The target, a HicA family toxin of a type II toxin-antitoxin system from the Terrabacteria group, was modelled with this sequence: MVKKQKRYQRMINDQKNISFNDFVFIILAFGFKQNRVTGSHHIYDHPDVPQSVSVQPDGNQAKPYQIRQFLRLIKKYNLTMTDKTDTDETDQDTEGEATDD

The starting design was a minibinder of 79 residues: GPSPEEEREIRRRMDRVVSVAIRVGRREGASEEDIRLAAENVRKLYRRSGLRVDKESITIVLGNVLSDKTVAKIMRALQ

Backbone model:
């Protein structure tokens, strides 16, 4: 299970203890892109979703009601996590089996 | 695209949702920033979905920035 799926699973299981940075990471993992910041709100858009997602930190934490509403949103629009990110290559084996070529 | 009559109906529905959201949001103590974002997101929802906007999408878009209690009061007023 990749790191983003583990974080998403933790968020589903315990919405009260999710950091703001982890919530943003999960939002991006579902294919959202940051549009802008206005006041204290961080605004994200997705091409298949006809609304923006606005999130606002509570100190270092995400707000549980925003997590609940995000989960409803991804279910309504059938969003899935992207499989690709440049930051997800943690278990890069450092060597192939160097067979001769 | 929508006909002129459909465009007028979309605007009428959108304006009603925005108006109720602003009035109830203020009464319930939401910040002016949150109310403006809610209204902006409602307008985007109607611009992109037109007459296909449903109660669930309105609930979700409002709930992104307004409390569950405030959203419930808005949706009751829209009935």
């Amino acid at each position: 299970m990749v790191k983003k799926q583990k974080r998403y699973q933790r968020m589903i299981n315990d919405q009260k203890n999710i950091s703001f940075n982890d919530f943003v990471f999960i939002i991006l993992a579902f294919g959202f892109k940051q549009n802008r910041v206005t006041g204290s709100h961080h605004i994200y858009d997705h091409p298949d979703v006809p609304q923006s997602v606005s999130v606002q930190p509570d100190g270092n934490q995400a707000k549980p009601y925003q997590i609940r509403q995000f989960l409803r949103l991804i279910k309504k629009y059938n969003l899935t996590m992207t499989d690709k990110t440049d930051t997800d290559e943690t278990d890069q084996d450092t060597e192939g089996e160097a067979t001769d070529d | 695209g929508p006909s002129p009559e459909e465009e007028r109906e979309i605007r009428r529905r959108m304006d009603r949702v925005v108006s109720v959201a602003i009035r109830v949001g203020r009464r319930e103590g939401a910040s002016e920033e949150d109310i403006r974002l809610a209204a902006e997101n409602v307008r985007k929802l109607y611009r992109r979905s037109g007459l296909r906007v449903d109660k669930e999408s309105i609930t979700i878009v409002l709930g992104n920035v307004l409390s569950d209690k405030t959203v419930a009061k808005i949706m009751r007023a829209l009935q």

The site extended from strands and loops of the target, including H41, D45 and P50 to S54, to a helical surface bearing Y65 and the basic residues R68, R72 and K76. Binder helix 2 lay against the strands and loops, while helix 3 and the start of helix 4 reached the helical surface. All structures and outcomes were computed rather than measured, with each verdict resting on how a predicted interface scored. Every trial mutated the binder and was compared with the current lead, initially the starting design.

Trial 1 introduced K44H in helix 2, where the lysine formed a salt bridge with target D45, rested against Q51 and hydrogen-bonded to S52. The variant scored far below the current lead. No reliable binding mode emerged, plausibly because histidine, shorter and mostly uncharged, could not replace the lysine's pairing with the aspartate.

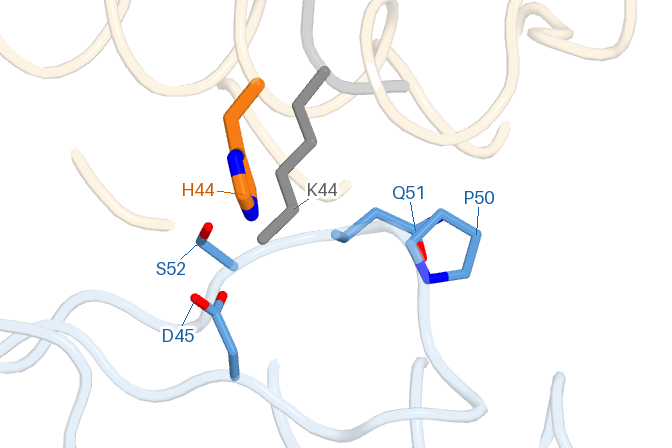
K44H is shown beside target D45, P50, Q51 and S52, with the old side chain in gray, the new one in orange and the target residues in blue. Each close-up shows one of several predicted models, with close polar atoms joined by dashes; the text goes by what most predictions agree on, which may be fewer bonds.

In trial 2, D54L replaced an aspartate in the loop before helix 3 that formed a salt bridge with target K76. The mutation was predicted to destabilize the complex greatly. The binder could not be placed with confidence, which suggested that a hydrophobic side chain was a poor substitute for a charge facing this lysine.

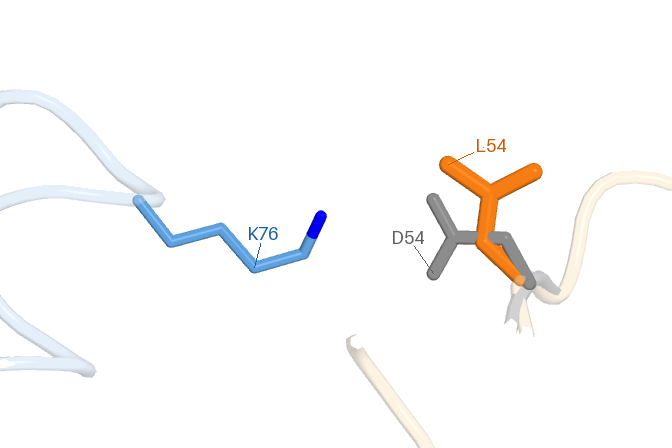
D54L is laid onto the earlier design's pose, next to target K76.

Trial 3 tested L45S, at a helix 2 leucine that lay against target P50. The variant was inferior by the score. Its position on the target was uncertain, but a small, polar serine would probably have left the nonpolar proline ring less covered.

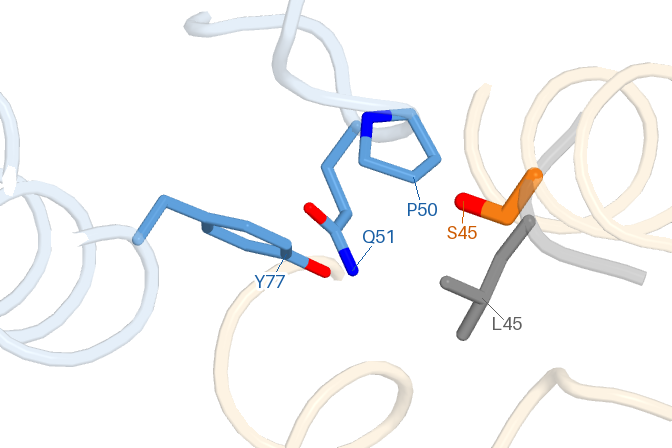
L45S is shown with target P50, Q51 and Y77.

Trial 4 made I60T in helix 3, where the isoleucine packed against target R72, L73 and K76. This design was predicted to bind much more weakly, and it yielded no dependable model of the complex. The target leucine and the aliphatic stems of its basic neighbours offered a hydrophobic patch, for which threonine was probably too small and too polar.

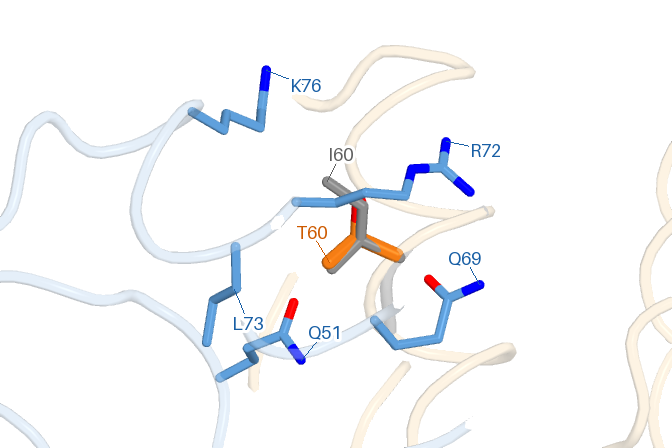
I60T is overlaid on the earlier design's pose, among target Q51, Q69, R72, L73 and K76.

In trial 5, V65F enlarged a helix 3 residue that only grazed target H41, S54 and Y65. The variant scored above the starting design and became the current lead. The phenylalanine packed against target S54, while binder N41 gained hydrogen bonds to the backbone and side chain of target S52, and binder K44 met target P50. The ring appeared to fill space that valine had left open, perhaps also settling helix 2.

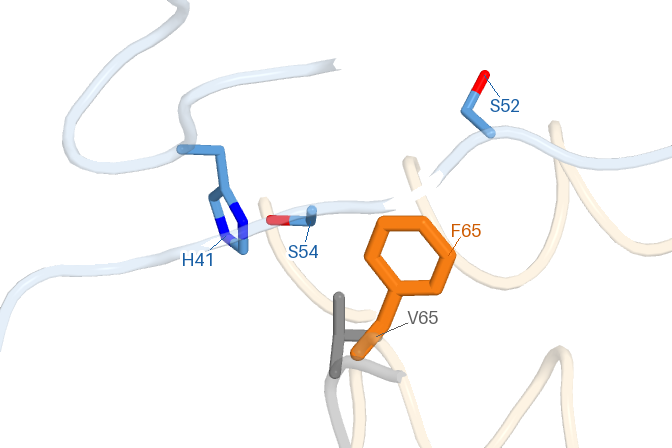
V65F is shown with target H41, S52 and S54.

Trial 6 combined E33K and I60V. The helix 2 glutamate had hydrogen-bonded to target T38 and touched H41, while the isoleucine had covered target R72, L73 and K76. Together the mutations were expected to hurt binding severely, and the binder's placement became unreliable. Either the charge reversal or the loss of hydrophobic bulk could have been responsible.

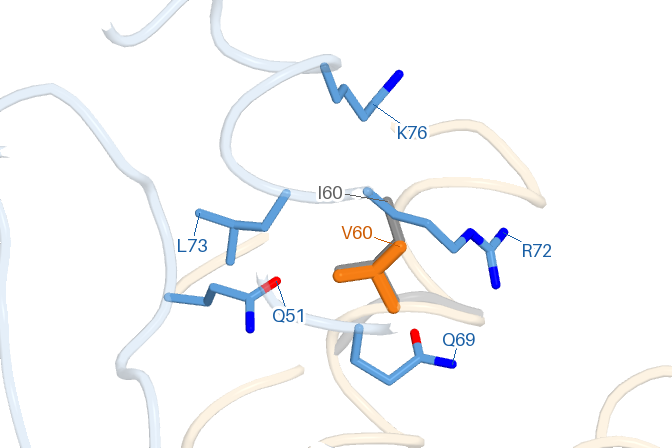
I60V is superimposed on the earlier design's pose, near target R72, L73 and K76.

Trial 7 introduced D68E in helix 4, where the aspartate formed a salt bridge with target R68. The variant was predicted to bind far more tightly and was carried forward, with V65F, as the current lead. Glutamate kept the bridge and added packing against target Y65. Elsewhere, the backbone of binder N64 regained a hydrogen bond to target Q66, and binder R36 no longer lay close to the like-charged target R36. The extra methylene probably let the side chain lie along the tyrosine while still reaching the arginine.

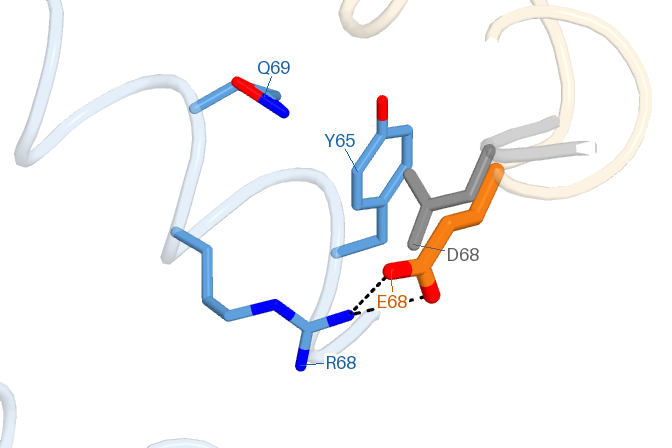
D68E is shown beside target Y65, R68 and Q69.

In trial 8, F65Y added a hydroxyl to the ring that rested on target S54. The result was far inferior by the score. Tyrosine touched both H41 and S54 of the target, but binder E40 lost its salt bridge with target R36, and the links from binder K44 to target P50 and binder N64 to target Q66 disappeared. Accommodating the hydroxyl may have shifted the binder across the site.

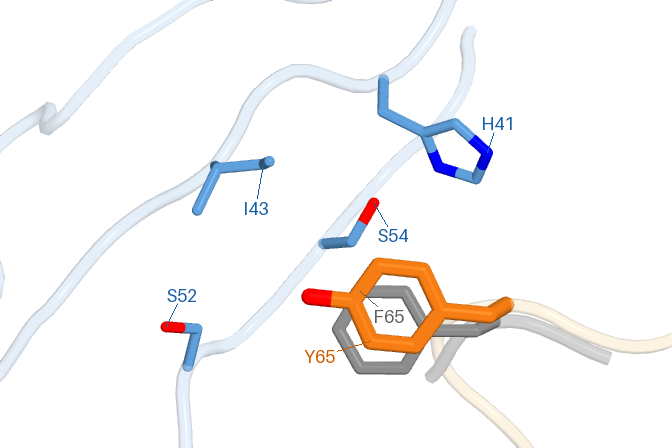
F65Y is shown among target H41, I43, S52 and S54.

Trial 9 paired I60V with F65M, altering the helix 3 residues that contacted the target's R72, L73 and K76 patch and its S54, respectively. The pair scored far below the current lead and gave no trustworthy arrangement of the two chains. Reduced packing was a plausible cause. Although I60V had also featured in trial 6, its individual effect was not isolated.

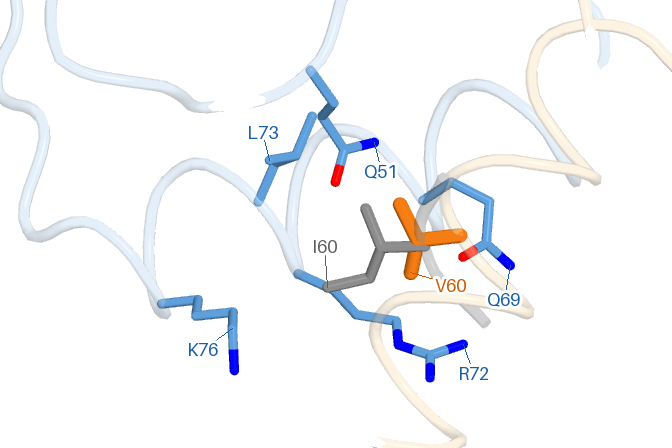
I60V is shown with target Q51, Q69, R72, L73 and K76.

Trial 10 made S57D and E68Q. The helix 3 serine had touched target K76, and the glutamate had engaged target Y65 and R68. Much weaker binding was predicted. Aspartate formed a salt bridge with target K76 and a hydrogen bond to Y77, whereas glutamine stayed on target Y65 without bridging to R68. Helix 2 also lost contacts with target P50 and Q51. These losses may have outweighed the new bonds, though neither mutation could be blamed alone.

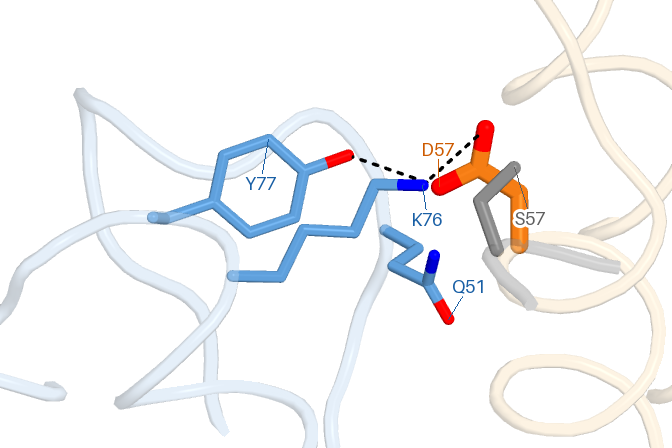
S57D is shown beside target Q51, K76 and Y77.

In trial 11, K44R changed the lysine that bridged to target D45 and lay against P50 and Q51, while V61L enlarged a helix 3 valine touching target Q51. The combination was predicted to be strongly destabilizing. Arginine kept the bridge and hydrogen-bonded to target S52, and leucine still met Q51. However, binder N41, L45 and R48 lost hydrogen bonds to the target backbone at S52, P50 and P47, suggesting that added bulk at one or both positions displaced helix 2 from this loop.

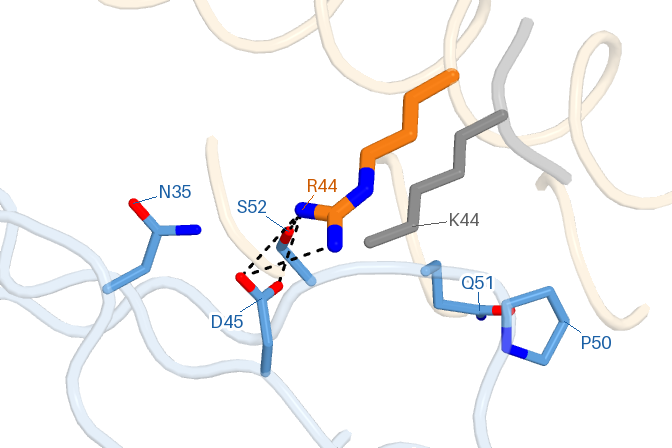
K44R is shown with target N35, D45, P50, Q51 and S52.

Trial 12 tested E56F in helix 3, where the glutamate both packed against target K76 and paired with its charge. By the score, the variant was greatly inferior. Phenylalanine lay against target R72 and K76 but could form no salt bridge. Helix 3 gained contacts with target Q51, while binder N41 lost its hydrogen bonds to target S52 and binder K44 its bridge to target D45. The added packing apparently did not compensate for the missing polar interactions.

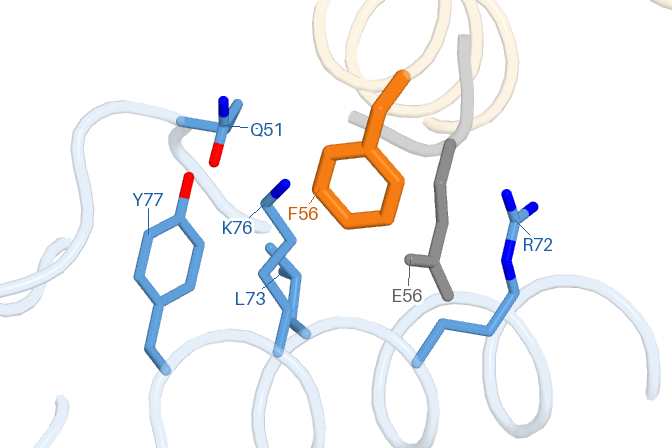
E56F is shown among target Q51, R72, L73, K76 and Y77.

Trial 13 combined L45Q and E68Y. The leucine had held target P50 through packing and a hydrogen bond between backbones, and the glutamate had contacted target Y65 and R68. This design was expected to bind far more weakly. With no credible docking geometry, the loss of a nonpolar contact and the loss of a charge pair both remained possible explanations.

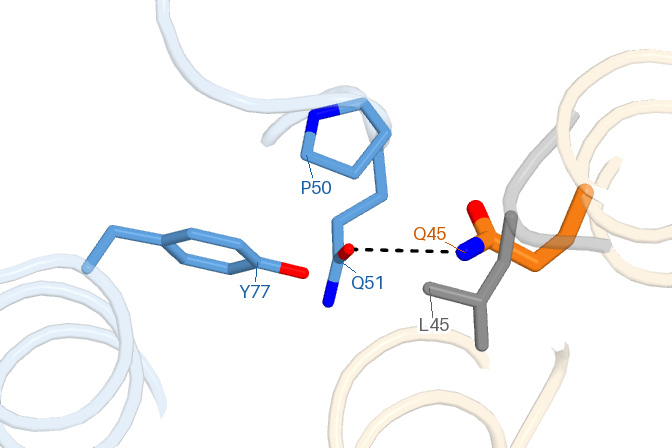
L45Q is shown near target P50, Q51 and Y77.

In trial 14, D54Q and S57E moved a negative charge between two residues facing target K76, which the aspartate had bridged and the serine had touched. The variant fell far below the current lead in score. Glutamine hydrogen-bonded to target K76, while glutamate packed against K76 and Y77 and hydrogen-bonded to the latter. Neither formed a salt bridge, and binder N64 lost its bond to target Q66, although it gained one to S52. The placement of the charge may therefore have mattered, but the two effects were not separated.

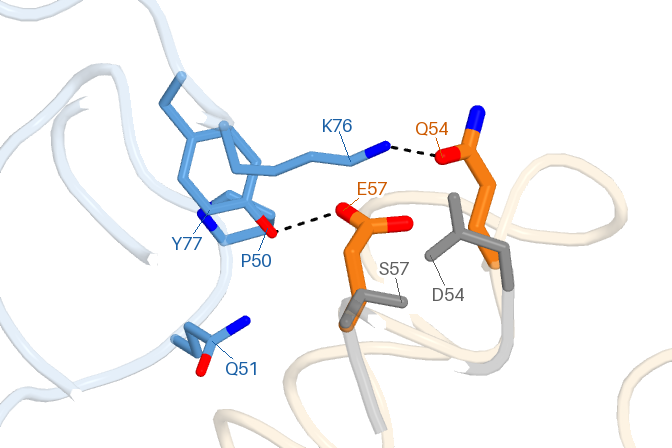
S57E and D54Q are shown with target P50, Q51, K76 and Y77.

Trial 15 introduced E68F, replacing the glutamate that lay on target Y65 and bridged to R68. The mutation was expected to hurt binding greatly. Phenylalanine retained the tyrosine contact, but the salt bridge was gone, as was the bond from binder N64 to target Q66. This single substitution suggested that packing at position 68 was insufficient without the negative charge.

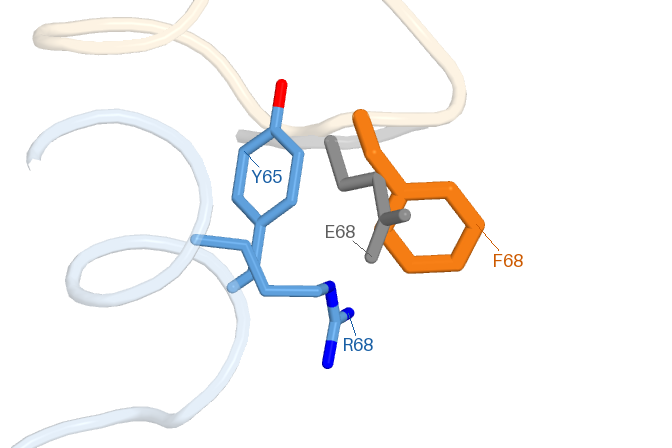
E68F is shown beside target Y65 and R68.

Trial 16 made L37S in helix 2, where the leucine rested against target T38 and H41. The variant scored far lower than the current lead, and its binding mode was unresolved. Serine probably lacked the reach and nonpolar surface to cover this part of the target's strands.

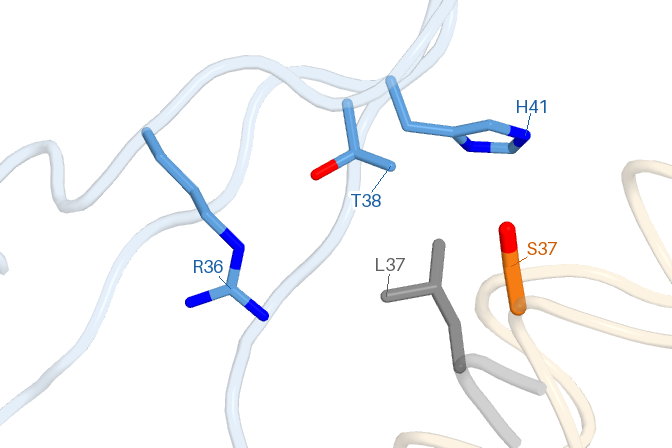
L37S is shown with target R36, T38 and H41.

Trial 17 paired V61A, at the valine touching target Q51, with S67D, at a loop serine that only brushed target Y65. The variant was superior by the score and became the current lead. Both new side chains made only marginal contact with those same residues. Binder N41 gained packing against target Q51 and S52, and binder L45 against Q51, although helix 2 gave up some other contacts with this loop. A smaller residue at 61 may have let the loop settle differently, or the aspartate may have suited the basic target, but the contacts did not clearly explain the gain.

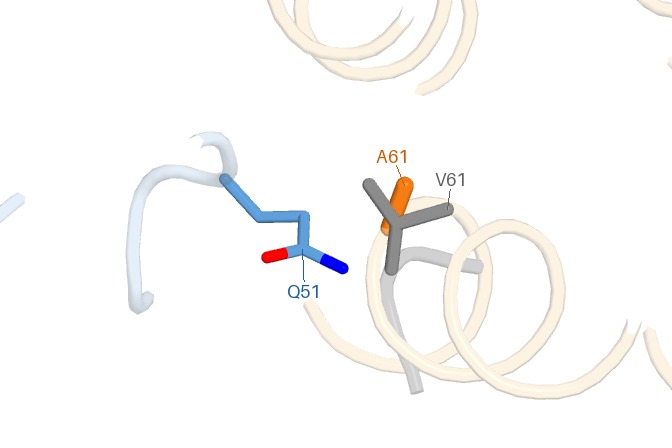
V61A is shown next to target Q51.

The best design overall thus carried V61A, V65F, S67D and D68E, and it scored far above the start with a confidently predicted interface. Its sequence was: GPSPEEEREIRRRMDRVVSVAIRVGRREGASEEDIRLAAENVRKLYRRSGLRVDKESITIALGNFLDEKTVAKIMRALQ

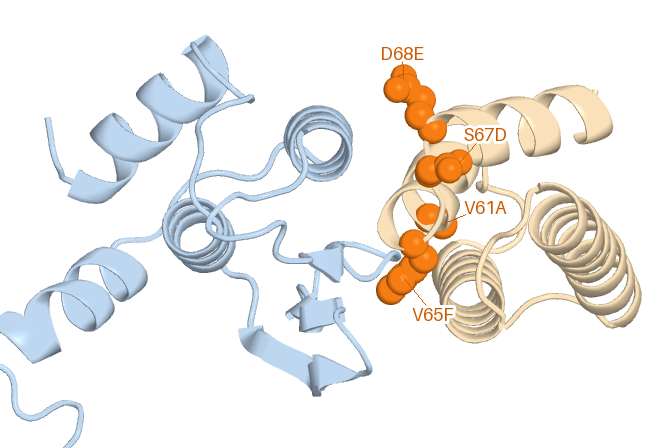
The whole final complex is shown with the target in pale blue, the binder in pale orange and the side chains that differ from the start as orange spheres.

Taken together, the predictions favored acidic binder residues facing the target's basic helical surface: D54 and E56 beside target K76, and a glutamate at 68, long enough to engage both Y65 and R68 of the target. They also favored hydrophobic side chains, with binder L37 on target T38 and H41, L45 on target P50, I60 on target R72 and L73, and F65 on target H41, I43 and S54. Lysine was preferred at binder position 44, opposite target D45. Binder N41, R48 and N64 hydrogen-bonded to the target backbone, although they were never varied.

The predictions disfavored replacing the salt-bridging acids with hydrophobic residues, exchanging the leucines or isoleucine for small polar ones, placing histidine at 44 and adding a hydroxyl to the ring at 65. On the less direct evidence of paired mutations, they also favored keeping position 61 small and avoiding extra bulk against the target loop around Q51.